# Fitting an antibody to the helices of ribosomal protein uL29

How can an antibody grip a helical surface where nonpolar patches lie among charged side chains? Covering the patches can pay, but any charge buried along with them needs a partner to replace the water it loses. The target here is large ribosomal subunit protein uL29 from the Patescibacteria group, and the binder is an antibody Fv. All structures and binding outcomes below are computed, not measured.

Target sequence: MKGKISEFRAKSISELEREIQELRKDIAKLRLEVKVNPPKDSNMMMKKRKQLAILSTILGEKREIEKLKQNSKED

Starting design: VH: EVQLVQSGAEVKKPGASVKVSCKASGYTFTDFFMHWVRQAPGQGLEWIGGIEPEDGFIIYRRKFQGRVTMTADTSTSTVYMELSSLRSEDTAVYYCARLGFLLGSYWGQGTLVTVSS VL: DVQVTQSPSSLSASVGDRVTITCRSSQSFYDEDDSSTVSWYLHKPGKAPQLLIYELSKRASGVPDRFSGSGSGTDFTLTISSLQPEDFATYYCMQFLDPEYTFGQGTKVEIK

The two are predicted to dock like this:
């Protein structure tokens, strides 16, 4: 079984931050295109939104885990 | 410790709107989506939508599109869900939740919204 | 318009029984999404739902070994190998489909 979440989880915090930033730019660009031109592909926006939600959740969890490691070292 | 504290119970008439708040603490508020889930009497859990607090990125369940509005106030770490054009079938306990994969999930205490004629 | 159907809707069982709950999605995950977004929750009246299984088959922290998850495609299963008194609750599967989170309708496990 291939797990897309497993692939994202293997990425570093920096890699995830970069991918999310690019994805947000893509979404913003697509949103502007809809205003100027007729809608091209509503499925594309939906797919990008899904990916953003998944990546954001994984990034948040990675950051929280990192904070817990730092707290353990200080104790 | 992660805590989600919701506003109190509401009683509304059909056609009105309700706005439920959810104040988060114990974690970096802007790092996670906040989700809203409801449970009508005798029914299962129903996801309503979610919001990313920092950017205001929102996903609504299609069924609620046009009737639900979610907002976030990062200065108070609070998320709001407003449901308009209320019907009797909107009577439910409404939960805010941080739905994770690895770290589990955290849920508010629930807010009973009763819609009665 | 995604639906997730659990089976059975309710069941009666005794302590020590093996319990199997099935979750079926109206859409396949074979496209770009995978079944790793499948989770199972336990819910008792008056308490918040509790995550049991995430990413199809991984137990959440503190969840006993008697809980296991499996499945593929549109069919997913939660198994409780030996039911304990604290396991009488309503169980939900949850899936992330078409950027929506979708819960099954729930399976109530009652004491016989």
């Amino acid at each position: 079984m291939k797990g897309k979440i497993s692939e994202f989880r293997a990425k570093s915090i920096s890699e995830l931050e970069r991918e999310i930033q690019e994805l947000r730019k893509d979404i913003a660009k697509l949103r502007l295109e809809v205003k100027v031109n007729p809608p091209k592909d509503s499925n594309m926006m939906m797919k990008k939104r899904k990916q953003l939600a998944i990546l954001s959740t994984i990034l948040g969890e990675k950051r929280e885990i990192e904070k817990l490691k730092q707290n353990s070292k200080e104790d | 410790e992660v805590q989600l504290v919701q506003s109190g119970a509401e009683v509304k008439k059909p056609g009105a709107s309700v706005k439920v708040s959810c104040k988060a603490s114990g974690y970096t508020f802007t790092d996670f989506f906040m989700h809203w889930v409801r449970q009508a009497p005798g029914q299962g859990l129903e996801w309503i939508g979610g919001i990313e607090p920092e950017d205001g990125f929102i996903i609504y369940r299609r069924k609620f599109q046009g009737r639900v509005t979610m907002t976030a106030d990062t200065s108070t770490s609070t998320v709001y869900m407003e449901l308009s054009s209320l019907r009797s079938e909107d009577t439910a306990v409404y939960y805010c939740a941080r739905l994770g994969f690895l770290l589990g999930s955290y849920w508010g205490q629930g807010t009973l919204v009763t819609v009665s004629s | 318009d995604v639906q997730v159907t659990q089976s059975p809707s309710s069941l009666s069982a005794s302590v020590g029984d093996r319990v199997t709950i099935t979750c079926r999605s109206s859409q396949s995950f074979y496209d770009e999404d995978d079944s790793s977004t499948v989770s199972w929750y336990l819910h008792k009246p008056g308490k918040a739902p509790q995550l049991l299984i995430y990413e199809l088959s991984k137990r959440a922290s503190g969840v006993p070994d008697r809980f296991s998850g499996s499945g593929s495609g549109t069919d997913f299963t939660l198994t409780i190998s030996s039911l304990q008194p604290e396991d009488f609750a309503t169980y939900y599967c949850m899936q992330f489909l078409d950027p929506e989170y979708t819960f099954g309708q729930g399976t109530k496990v009652e004491i016989k």

Numbering is sequential along each chain.

## The heavy-chain loops

What follows from heavy-chain L103A, in CDR-H3?

Result: Predicted binding is far weaker, and the start remains the running best. The leucine lies against target E61, E64 and I65, and its backbone hydrogen-bonds to E61. Alanine probably supplies too little surface, but the mutant has no reliable pose to confirm this.

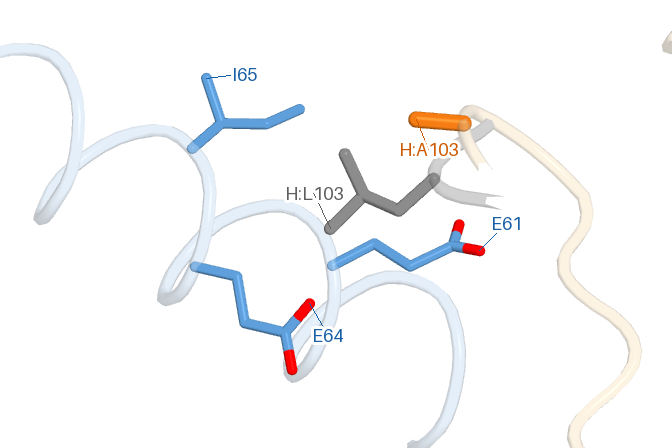
Heavy-chain L103A, with the old side chain in gray, the new one in orange, and target E61, E64 and I65 in blue. Dashes in these pictures mark polar contacts in a single prediction; the description keeps to bonds found in a majority of the models.

How do heavy-chain F32L, E52Q and G100F fare together?

Result: The calculation strongly disfavors them. Beforehand, heavy-chain F32 covers target G60, E61 and E64, heavy-chain E52 pairs with target R24, and the glycine grazes target T57 and E61. The mutant cannot be placed with confidence, and no single mutation can be blamed.

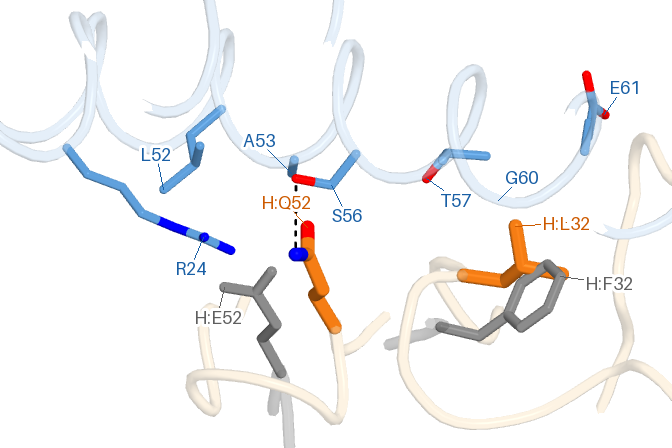
Heavy-chain F32L and E52Q near target R24, S56, T57, G60 and E61.

What does neutralizing a CDR-H2 charge with heavy-chain D55N do?

Result: This design is expected to be a stronger binder and becomes the running best. Asparagine still rests against target R24 but gives up the aspartate's salt bridge to it, so the contacts do not explain the gain.

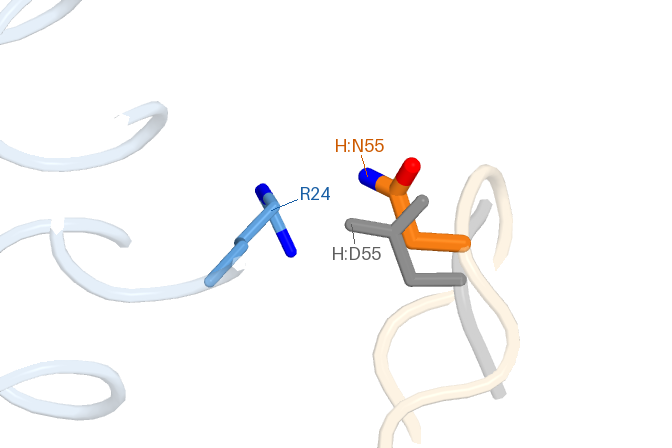
Heavy-chain D55N beside target R24.

What comes of combining heavy-chain E52F, L102I and G104S?

Result: Predicted binding is stronger, and all three mutations are carried forward. The glutamate's salt bridge to target R24 and hydrogen bond to S56 give way to a phenyl ring against target A53 and S56. Isoleucine keeps leucine's contact with target R9 and backbone bond to E61, and now also leans on E61. Serine hydrogen-bonds to that glutamate through backbone and side chain, where glycine hardly reaches it.

The pose also shifts. Heavy-chain D31 trades its salt bridge with target R63 for backbone bonds to S56 and T57, heavy-chain F32 moves from target E64 to T57, and heavy-chain F33 leaves target S56. This design alone cannot divide the credit.

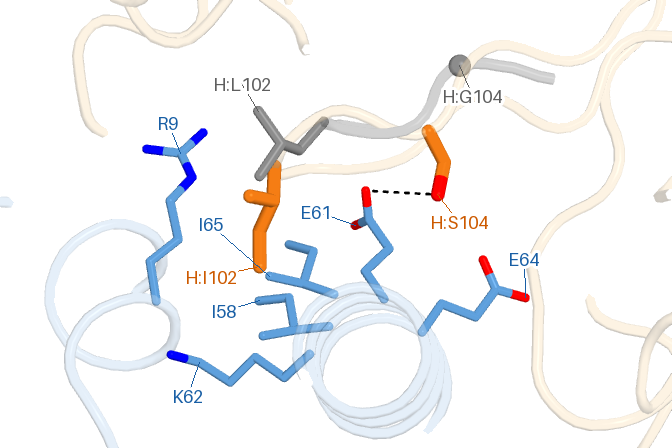
Heavy-chain L102I and G104S among target R9, I58, E61 and I65.

What if heavy-chain F52E and I102L accompany light-chain D34E?

Result: By the model, this design is far less likely to bind than the running best. Heavy-chain E52 regains its bonds to target R24 and S56, and heavy-chain D31 and F32 return to their earlier partners as the pose shifts. Leucine keeps isoleucine's contacts, while light-chain E34 settles against target G3. The shift may underlie the loss, though no mutation is isolated.

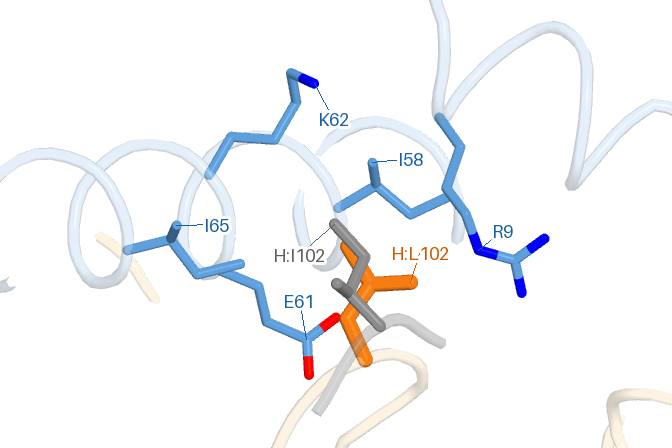
Heavy-chain I102L near target R9, I58 and E61.

## CDR-H3 and the surrounding loops

How does heavy-chain I102H fare?

Result: Predicted binding is weaker, so isoleucine stays. Histidine preserves the contacts with target R9 and E61 and adds K62 and I65. Its polar ring may cost more to bury, a reminder that touching more residues need not help.

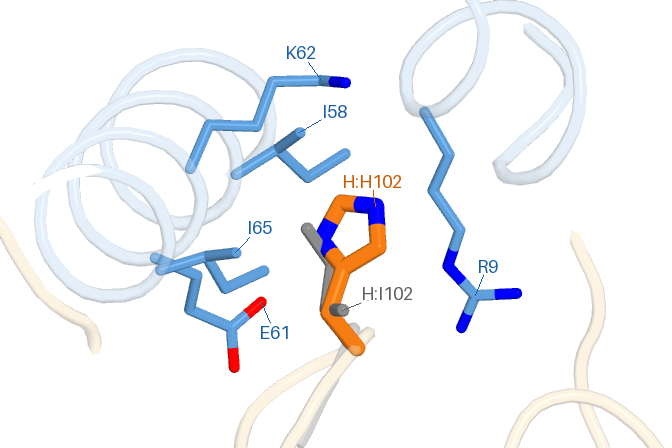
Heavy-chain I102H with target R9, E61, K62 and I65.

What does a positive charge, introduced by heavy-chain L103K, do?

Result: The calculation disfavors it. Lysine still meets target I65, but the backbone hydrogen bond to target E61 disappears. Taken with the alanine design, this suggests the position needs nonpolar bulk.

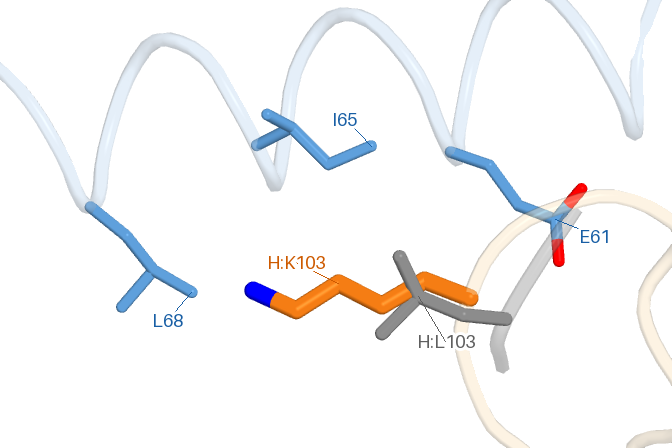
Heavy-chain L103K beside target E61, I65 and L68.

What happens with heavy-chain G56W and G100K plus light-chain D33M?

Result: A weaker binder is expected, and none of these mutations is kept. The original residues only skim the target. Tryptophan now makes a backbone hydrogen bond to target R49, lysine meets target E61, and methionine reaches target M1. However, heavy-chain L103 loses its backbone bond to target E61, which may help outweigh the additions.

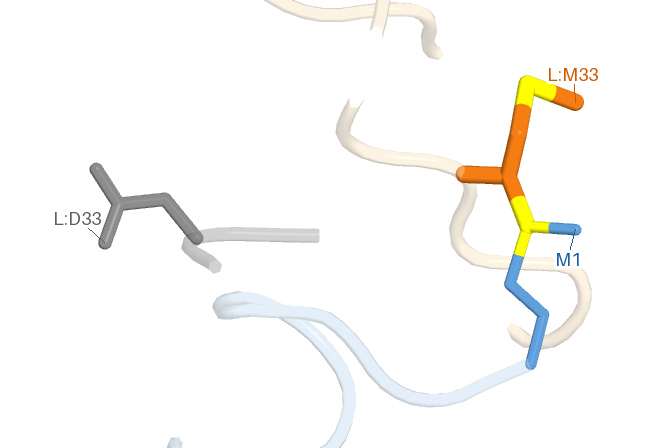
Light-chain D33M near target M1, with the old binder laid onto the new pose.

## CDR-H2 and the light-chain loops

What does heavy-chain N55D do in the running best?

Result: The calculation favors it, making this the new running best. Aspartate keeps asparagine's backbone hydrogen bond to target R49 and adds a salt bridge to it, while light-chain S36 gains a backbone bond to target R9. This position originally faces target R24, so its change of partner plausibly explains why the preference reverses.

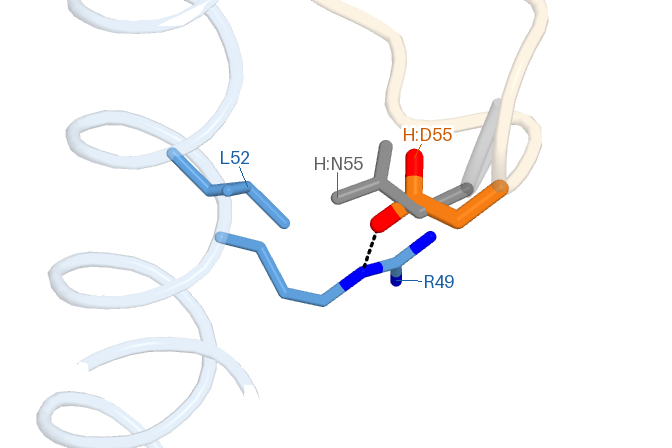
Heavy-chain N55D with target R49 and L52.

How does heavy-chain F57W fare alongside light-chain T37Y and F96I?

Result: The model rates binding as less likely, and the running best stands. Tryptophan adds target A53 to the existing contacts with M46, R49 and K50, and tyrosine meets target I5 as threonine does. But light-chain I96 only brushes target I5, where phenylalanine covers I5 and I54, and heavy-chain F33 loses target A53 and I54. Poorer cover of this nonpolar patch is a possible cause.

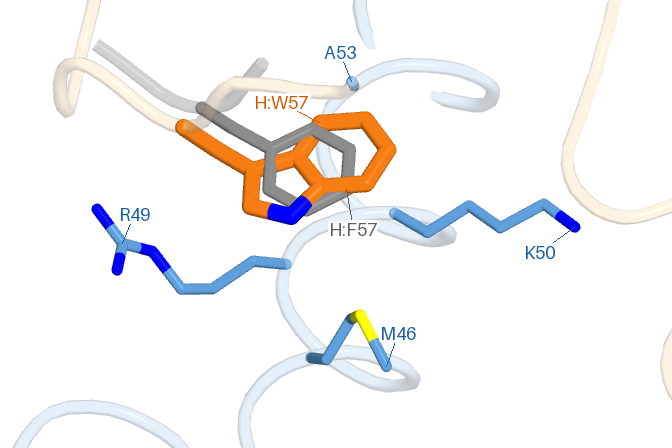
Heavy-chain F57W among target M46, R49, K50 and A53.

## The surface around target T57 and E61

What follows from heavy-chain F33P, F101L and I102L together?

Result: Predicted binding falls below that of the running best. Proline gives up the ring's hold on target A53 and I54 and the backbone bond to T57. Heavy-chain L101 keeps target T57 and E61 but loses I5, R9, I54 and I58, while heavy-chain L102 swaps target K62 for I58. The missing rings probably matter, but their effects are entangled here.

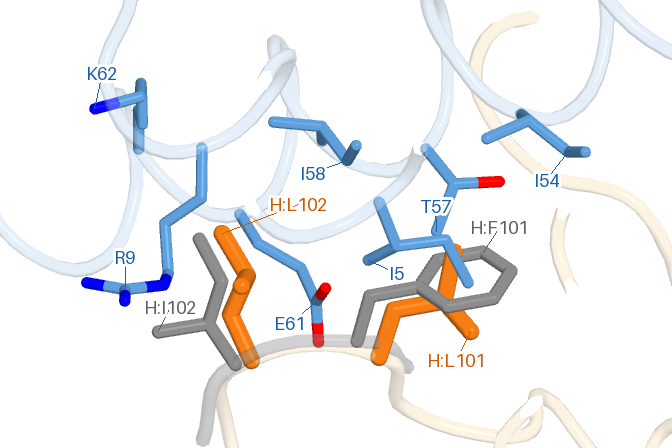
Heavy-chain F101L and I102L near target I5, R9, I54, T57, I58 and E61.

What does heavy-chain S104P do?

Result: The design is expected to bind more weakly, so serine stays. Proline has neither a hydroxyl nor a backbone NH to offer target E61, and it makes no lasting target contact. Losing serine's hydrogen bonds is the likely cost.

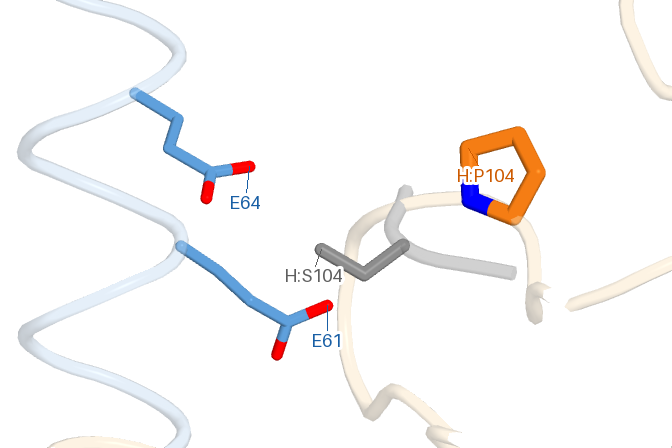
Heavy-chain S104P beside target E61 and E64.

How does heavy-chain F33P fare alone?

Result: It is disfavored by the calculation and is not kept. Proline again loses the close contact with target A53 and I54 and the bond to T57, and heavy-chain D31 also loses its bond to target T57. Both the ring and the local backbone appear to contribute.

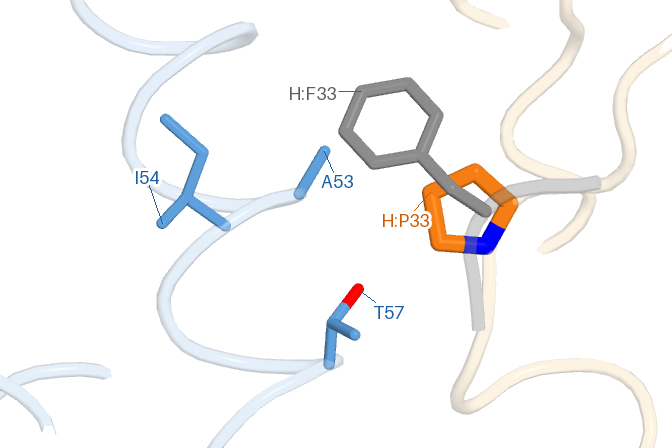
Heavy-chain F33P with target A53, I54 and T57.

## The loops flanking CDR-H3

What is the effect of heavy-chain F52D?

Result: Predicted binding is far weaker, and phenylalanine stays. Aspartate abandons target A53 and S56 for a salt bridge with R24. As in the glutamate design, the pose shifts and heavy-chain D31 returns to target R63. This single mutation suggests that an acid here draws the antibody into a less favorable placement than the ring does.

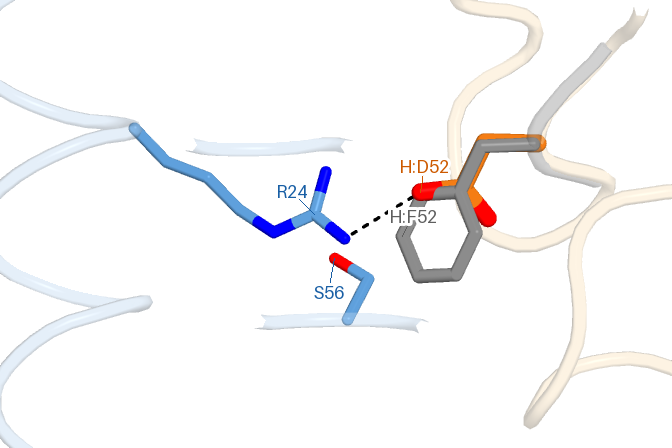
Heavy-chain F52D near target R24 and S56, with the old binder laid onto the new pose.

What comes of light-chain S36R?

Result: Predicted binding is about the same, and the running best is unchanged. Serine hydrogen-bonds to target R9, whereas arginine scarcely meets it, so those bonds seem dispensable.

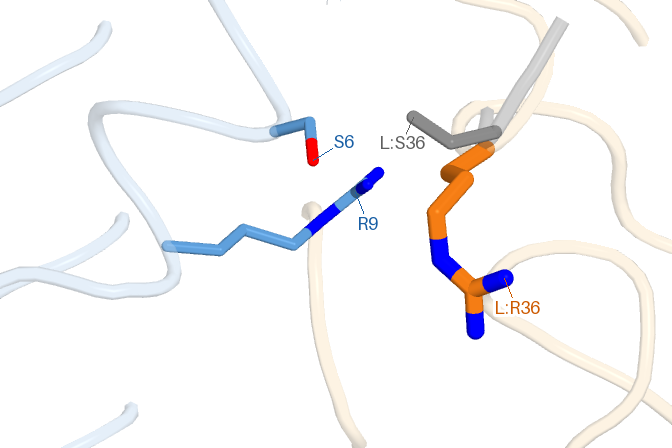
Light-chain S36R beside target S6 and R9.

What happens with heavy-chain F32S?

Result: The design is far less likely to bind, by the model, and is set aside. Phenylalanine spans target T57, G60 and E61, while serine only grazes T57. Nearby, heavy-chain D31 loses its bond to target S56, and heavy-chain F33 loses target I54. A broad ring probably suits the helix surface left open by glycine.

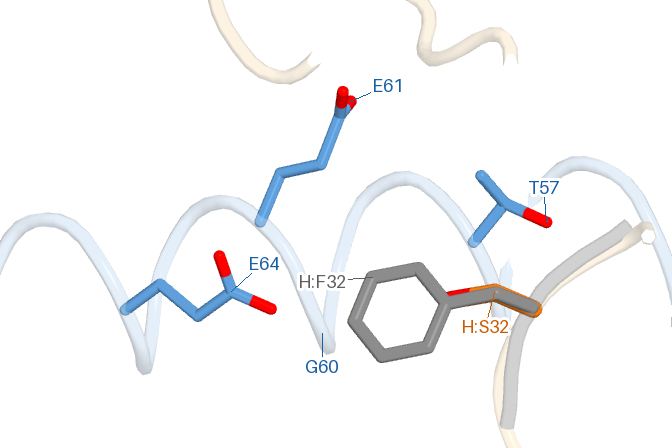
Heavy-chain F32S with target T57, G60, E61 and E64.

## The whole interface

The best design overall carries heavy-chain E52F, L102I and G104S, with heavy-chain D55 restored. Its modelled interface is confident, and its predicted binding is far stronger than that of the start.

Final design: VH: EVQLVQSGAEVKKPGASVKVSCKASGYTFTDFFMHWVRQAPGQGLEWIGGIFPEDGFIIYRRKFQGRVTMTADTSTSTVYMELSSLRSEDTAVYYCARLGFILSSYWGQGTLVTVSS VL: DVQVTQSPSSLSASVGDRVTITCRSSQSFYDEDDSSTVSWYLHKPGKAPQLLIYELSKRASGVPDRFSGSGSGTDFTLTISSLQPEDFATYYCMQFLDPEYTFGQGTKVEIK

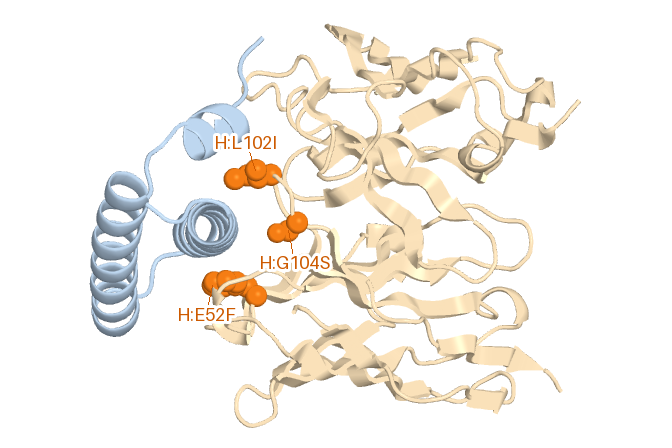
The final complex, with the target in pale blue, the binder in pale orange and side chains that differ from the start as orange spheres.

The predictions favor aromatic rings at heavy-chain positions 32, 33 and 52, along the target helix from A53 to E61. Heavy-chain F101 and light-chain F96 appear to suit target I5 and I54, although that evidence comes from combined mutations. Target E61 is best served by CDR-H3 backbone hydrogen bonds, with heavy-chain I102 and L103 supplying nonpolar bulk and S104 a small hydrogen-bond donor. An acid at heavy-chain 55 is favored when it faces target R49.

On the heavy chain, the predictions argue against an acid at 52, serine at 32, proline at 33 or 104, histidine at 102, and alanine or lysine at 103. They favor keeping the nonpolar cover and backbone bonds over gaining a salt bridge at their expense.